User: The target is the bacterial ribosomal silencing factor RsfS.

Target sequence: MRSIIGSLLEKKAHDVIVLDIRRISAMTDFVIIAGGSSDRQISSIANNLIDSIKKRPFGVEGLSGSRWVVIDYGDVIIHIIHDDLRPYYNLEGLWPDAKELIVEN

Starting minibinder: MSKEEQKFKDIMQILEYAKKSDAEAALKLLKQALLYLARAKKDLSKEQIKEILKEMKEIVEKHAPNIPPELEDELKRIRKRIKKFEEEVENN

The predicted pose of the binder on its target:
């Protein structure tokens, strides 16, 4: 998880948060949500993350020209989503009982 | 609650959120639920898997008539993945 957060911060992902869902999920330990201001920045953040993490994700969605990329490593799921879409989808609402950890630059 | 029941609830919670979502979000959440199902299926009963697949199909059919053209190929791929799980359940 530290290397994932480091990669996101290196590429200047916006408003990185970590949802600790270990107490409420049997499938996932952490959900990381990060923003980007353009499709290009989102793709750059996502590709840098995938390139820097030695383990293969179970799934990657939205890499090609998307405003919302999902990367599933099993224990950790990462959402990289356009700043404009983030409040609209409100992904944090999927886990309302999660412990939220805000990541500061 | 057992880990098996929590895995079922984890998947159903994603699907409940997908039901309330527009097409783009619904398809992304369906794909996440399919990845969860692939990892959890050995720990789930046939009845639980059938219920998950039923909910996934309902979400697909809700969006299919008015699916934006840019999402048509993604919807087709999701249907294929659902059908593959249905065949696995019937064969086991």
């Amino acid at each position: 998880m530290r290397s994932i957060i480091g990669s996101l911060l290196e590429k200047k992902a916006h408003d990185v948060i970590v949802l600790d869902i270990r107490r409420i999920s049997a499938m996932t330990d952490f959900v990381i949500i990060a923003g980007g201001s353009s499709d290009r920045q989102i793709s750059s953040i996502a590709n840098n993350l995938i390139d820097s993490i030695k383990k293969r994700p179970f799934g990657v969605e939205g890499l090609s020209g998307s405003r919302w990329v999902v990367i599933d490593y099993g224990d950790v799921i990462i959402h990289i989503i356009h700043d404009d879409l983030r409040p609209y989808y409100n992904l944090e609402g999927l886990w309302p009982d999660a412990k939220e950890l805000i990541v500061e630059n | 609650m057992s880990k098996e029941e929590q895995k079922f609830k984890d998947i159903m919670q994603i699907l409940e959120y997908a039901k309330k979502s527009d097409a783009e979000a619904a398809l992304k959440l369906l794909k996440q639920a399919l990845l969860y199902l692939a990892r959890a299926k050995k720990d789930l009963s046939k009845e639980q898997i059938k219920e998950i697949l039923k909910e996934m199909k309902e979400i697909v059919e809700k969006h299919a008539p008015n699916i934006p053209p840019e999402l048509e190929d993604e919807l087709k791929r999701i249907r294929k993945r659902i059908k593959k799980f249905e065949e696995e359940v019937e064969n086991n």

Reply: All structures and outcomes here are computed predictions, with no laboratory measurement behind them.

User: What does E24M do in the binder's second helix?

Reply: Predicted affinity falls, so the start remains the current lead. Glu24 only grazes the target's Arg67 and Tyr89, while methionine packs against Leu85 and Tyr89. Binder Gln32 and Tyr36 lose their hydrogen bonds, which may outweigh that packing.

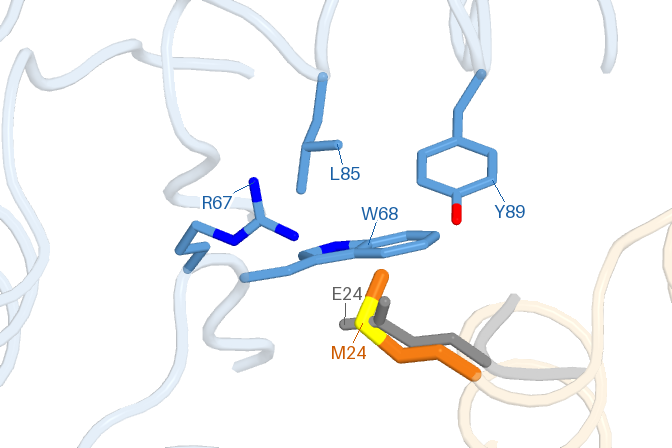
E24M near target Arg67, Leu85 and Tyr89, with the old side chain gray, the new orange and the target blue. The close-ups each come from a single predicted structure, whose polar contacts are dashed; the text counts only contacts that most of the models share.

User: What about K3R in helix 1, with Y36W and A38G in helix 2?

Reply: This variant scores above the start and becomes the current lead. Tryptophan keeps Tyr36's packing on target Met27 and Ile77, and trades a hydrogen bond to Thr28 for packing. The larger ring may suit this greasy patch, and positions 3 and 38 make little or no contact, but no substitution is isolated.

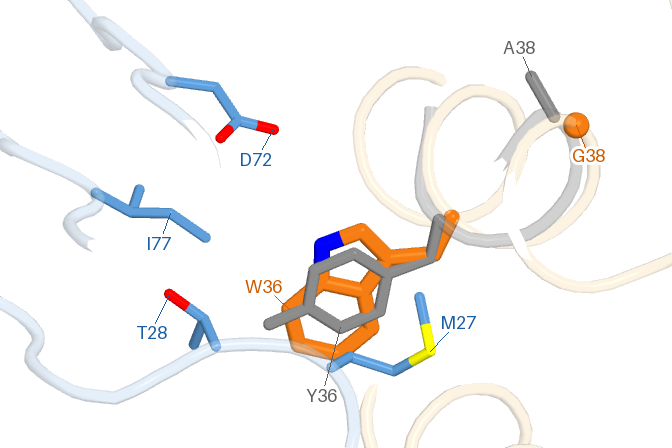
Y36W and A38G, with target Met27, Thr28 and Ile77.

User: And W36H?

Reply: Predicted affinity falls sharply. Histidine keeps target Met27 but loses Thr28 and Ile77, suggesting that a smaller, more polar ring cannot cover the patch. Trp36 stays.

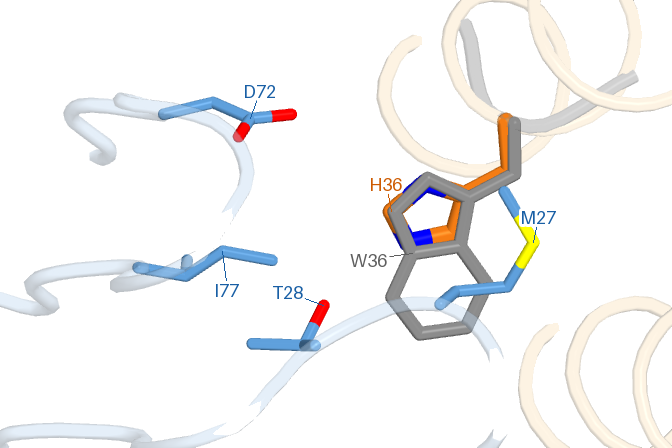
W36H beside target Met27, Thr28 and Ile77.

User: How do K7M, K31A and F85N fare together?

Reply: The variant scores level with the current lead and is not kept. In helix 1, Met7 retains target Met27 but loses Ala26. In helix 2, Ala31 still touches target Glu61 without lysine's salt bridge. Position 85, in helix 4, has no lasting contact. New hydrogen bonds from binder Gln32 and Arg39 may offset the losses.

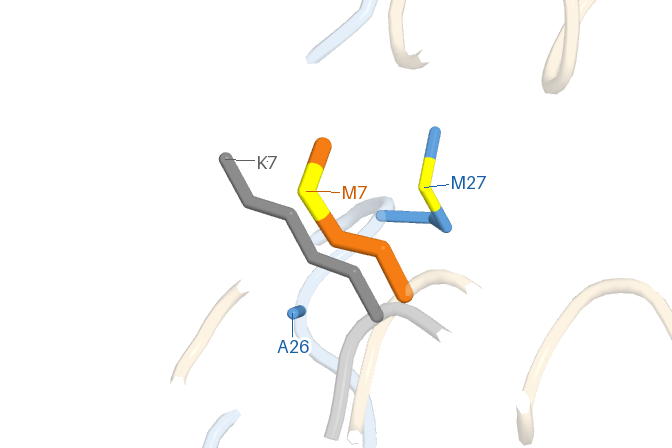
K7M beside target Ala26 and Met27.

User: What happens with D22W, in the loop before helix 2, plus Q32K?

Reply: It scores far below the current lead. Binder Asp22 and Gln32 normally hydrogen-bond to target Tyr89 and Asp72, respectively. The variant has no reliably predicted placement, so its contacts cannot explain the drop.

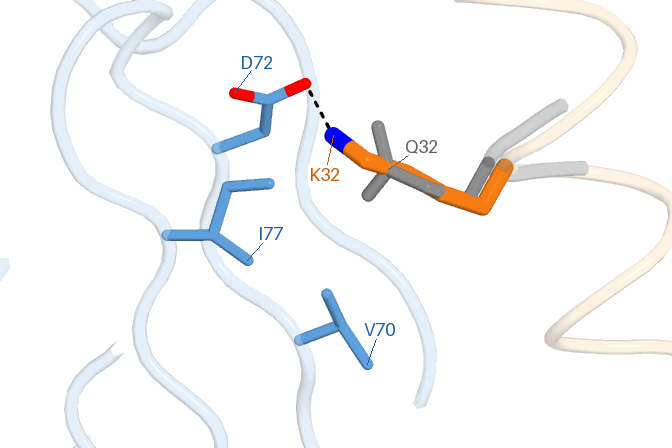
Q32K with target Val70, Asp72 and Ile77.

User: And A25L with L35F, both in helix 2?

Reply: Predicted affinity falls steeply. Leu25 meets target Trp68 and Tyr89 just as alanine does, and Phe35, like leucine, only brushes Gly59 and Asp72. Crowding is possible, but the contacts show no clear cause.

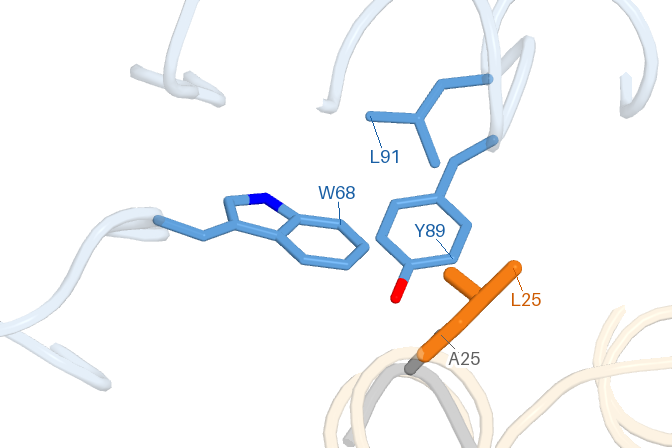
A25L beside target Trp68 and Tyr89.

User: What about K28M and D43E, on the same helix?

Reply: Predicted affinity rises, making this the current lead. Methionine gives up Lys28's hydrogen bond to the backbone of target Trp68, but still packs on Trp68 and Val70 and adds Glu61. Binder Leu29 and Leu35 also gain packing, though Lys31 and Gln32 lose polar contacts. A flexible nonpolar chain plausibly suits this strand surface, but D43E, which makes no lasting contact, could contribute.

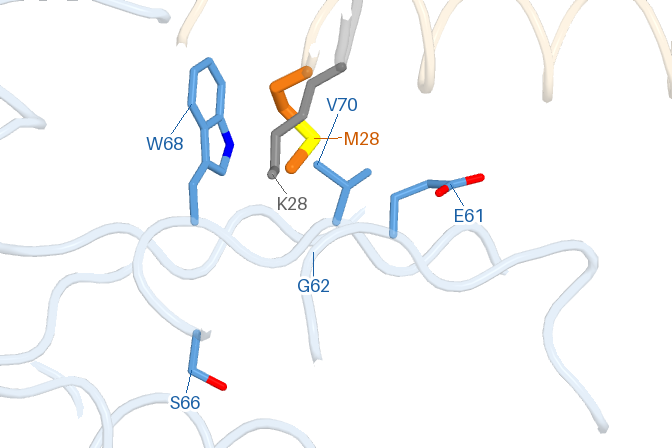
K28M against target Glu61, Trp68 and Val70.

User: What does D10A do in helix 1?

Reply: It scores below the current lead. Asp10 hydrogen-bonds to target Ser25 and the backbone of Ala26 and Met27. Alanine cannot make those bonds, so the binder probably loses an anchor on this loop. Its Gln6 also lets go of target Ile24 and Ala26.

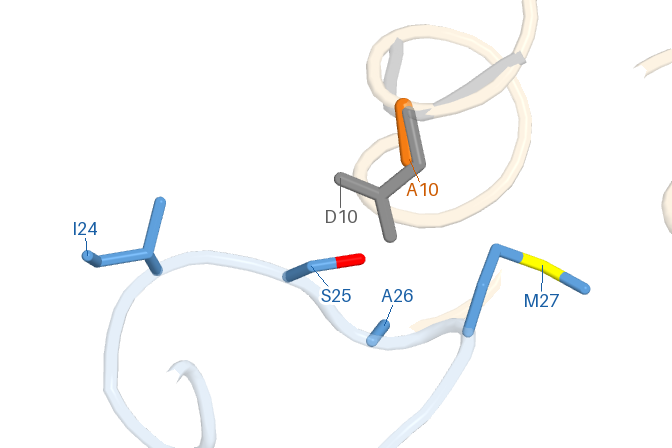
D10A beside target Ser25, Ala26 and Met27.

User: And Y17K, further along that helix?

Reply: Predicted affinity holds steady, and Tyr17 stays. Lysine preserves the hydrogen bonds to the backbone of target Tyr89 and Asn90 and the packing on Leu94, adding Leu91. A long side chain with a donor at its tip seems sufficient.

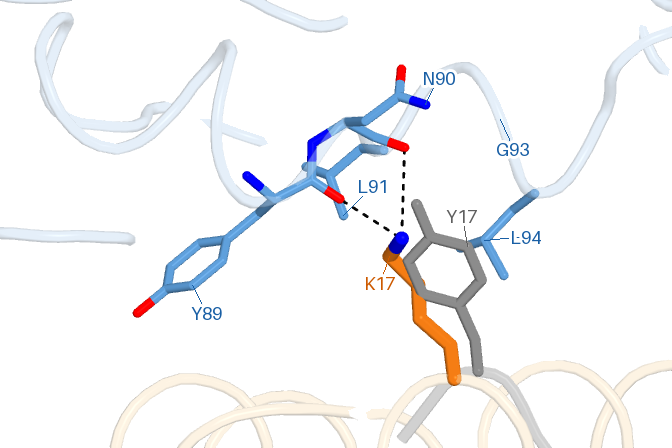
Y17K near target Tyr89, Asn90, Leu91 and Leu94.

User: How about Q6F, also in helix 1?

Reply: Predicted affinity falls. Phenylalanine keeps the packing on target Ala26 but cannot replace glutamine's hydrogen bond to the Ile24 backbone, which likely explains the cost.

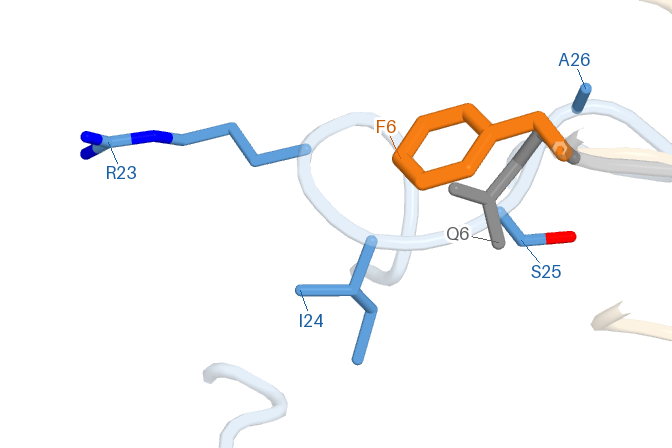
Q6F beside target Ile24 and Ala26.

User: What if D10N, Y17F and E24H come together?

Reply: The variant scores well below the current lead. Asn10 still hydrogen-bonds to the target loop, but swaps the Met27 backbone for Ile24's. Phe17 lacks the hydroxyl that reaches target Tyr89 and Asn90, and His24 loses the salt bridge Glu24 makes with target Arg67 in the current lead. Any of these could matter.

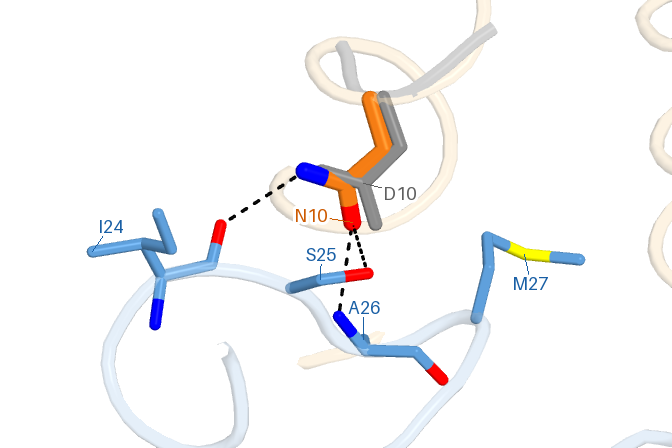
D10N beside target Ile24, Ser25, Ala26 and Met27.

User: And Q6S, A25T and Q32S?

Reply: Predicted affinity falls a long way. The short Ser6 misses the backbone of target Ile24, and Ser32, like Gln32 in the current lead, makes only glancing contact. Thr25 adds target Trp68 to its Tyr89 contact, while binder Asp22 loses Tyr89. The threonine may displace that neighbor, though the effects cannot be separated.

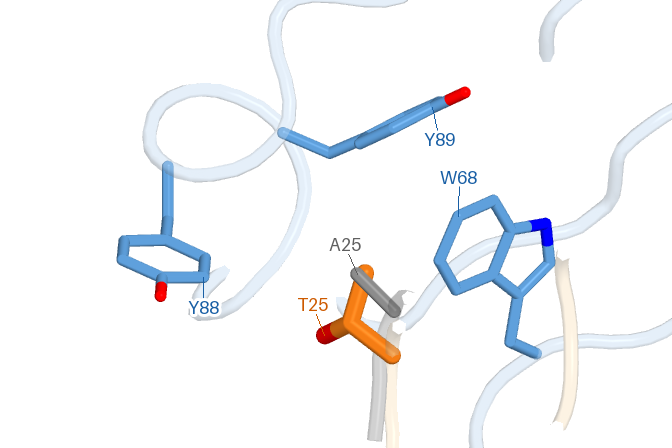
A25T among target Trp68, Tyr88 and Tyr89.

User: What about K7V with W36R?

Reply: This pair scores below the current lead. Val7 loses target Ala26, Arg36 loses Ile77, and binder Arg39 comes away from Met27. As with histidine, a polar replacement for Trp36 may cover the patch poorly, but K7V could share the cost.

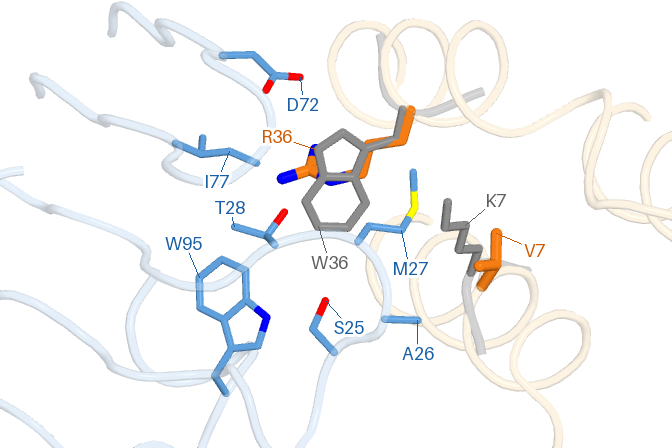
W36R and K7V near target Ala26, Met27 and Ile77.

User: How do R3E, L29K and L35V fare?

Reply: Predicted affinity falls heavily, and the binder shifts position. Glu3 loses a faint contact with target Ala26, Lys29 leaves Trp68 for Leu94, and Val35 trades Gly59 for Val70 and Asp72. Binder Gln6 and Gln13 lose their hydrogen bonds to the target backbone. A charge at the formerly nonpolar position 29 is one possible cause.

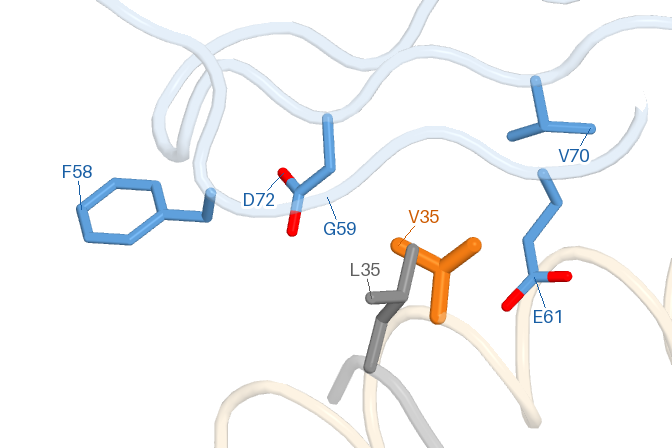
L35V near target Gly59, Glu61, Val70 and Asp72.

User: And M28H?

Reply: It scores below the current lead. Histidine keeps target Trp68 and Val70 but loses Glu61, so its rigid, polar ring may follow this surface less well than methionine.

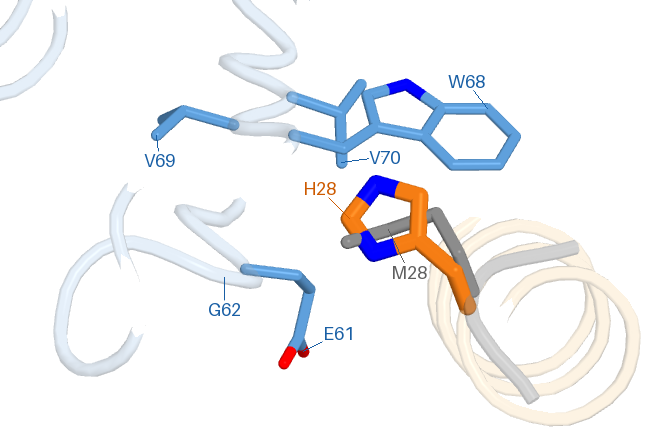
M28H beside target Glu61, Trp68 and Val70.

User: What does Q32V do?

Reply: Predicted affinity rises, and this variant becomes the current lead. Gln32 merely skims target His79, whereas valine packs against Val70, a nonpolar match that probably helps. Binder Ile14 also gains target Leu94, although Arg39 gives up some contact with Asp72 and Gly74.

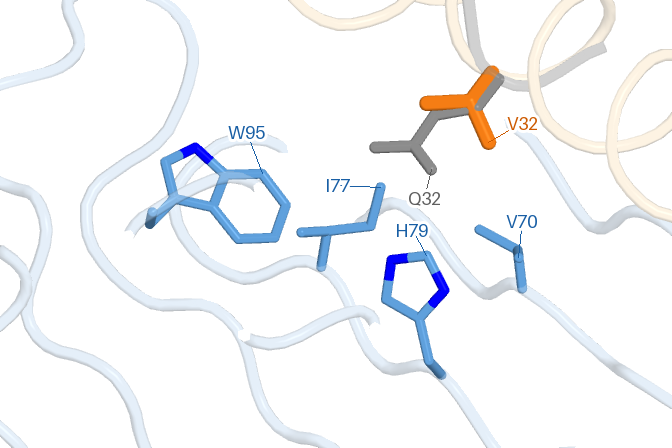
Q32V near target Val70 and His79.

User: And A25I with R39F, both in helix 2?

Reply: The variant scores far below the current lead. Phe39 still packs on target Met27 and Phe58, but loses arginine's salt bridge to Asp72 and hydrogen bond to the Met27 backbone. Ile25 adds target Tyr88, and binder Asp22 switches from Tyr89 to Tyr88. Lost polar bonds, crowding or both may be responsible.

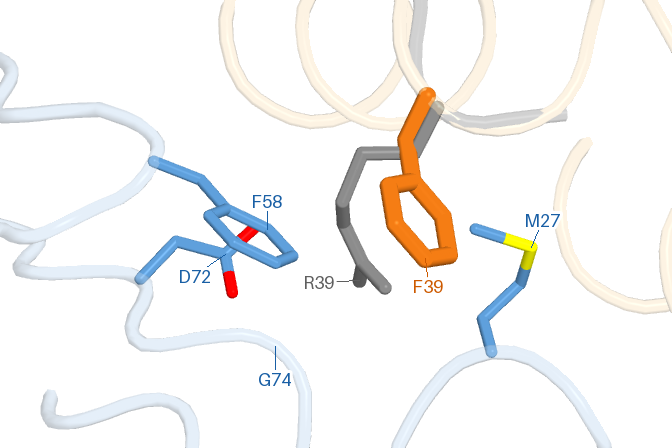
R39F among target Met27, Phe58, Asp72 and Gly74.

User: Which design is best overall?

Reply: The one carrying K3R, K28M, Q32V, Y36W, A38G and D43E. Its predicted affinity is far above the start's, and its interface is confidently modelled.

Final sequence: MSREEQKFKDIMQILEYAKKSDAEAALMLLKVALLWLGRAKKELSKEQIKEILKEMKEIVEKHAPNIPPELEDELKRIRKRIKKFEEEVENN

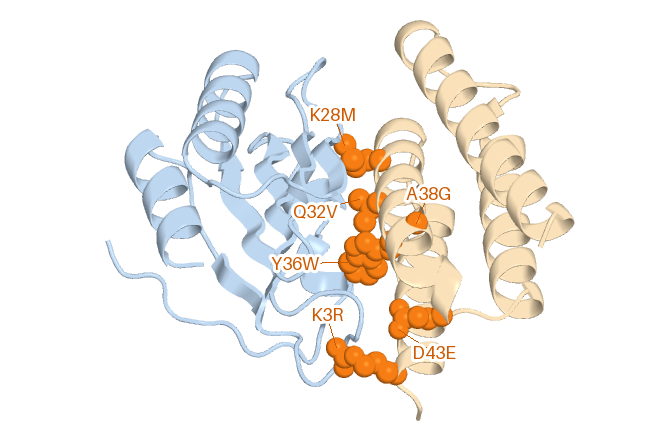
The final complex, target pale blue and binder pale orange, with changed side chains as orange spheres.

User: What does this target want from a binder?

Reply: On helix 1, the predictions favor hydrogen-bonding side chains: Gln6 and Asp10 for the target loop from Ile24 to Met27, and tyrosine or lysine at 17 for the backbone of target Tyr89 and Asn90.

On helix 2, they favor nonpolar packing: flexible Met28 across target Glu61, Trp68 and Val70, compact Val32 against Val70, and broad Trp36 over Met27, Thr28 and Ile77. At the edges, the best design pairs binder Asp22 with target Tyr89, Glu24 with Arg67, and Arg39 with Asp72, though only position 24 is changed alone.

The predictions argue against histidine at binder positions 28 and 36, and against removing the polar groups at 6, 10 and 24. Enlarging Ala25 also looks risky, although every such variant carries other substitutions.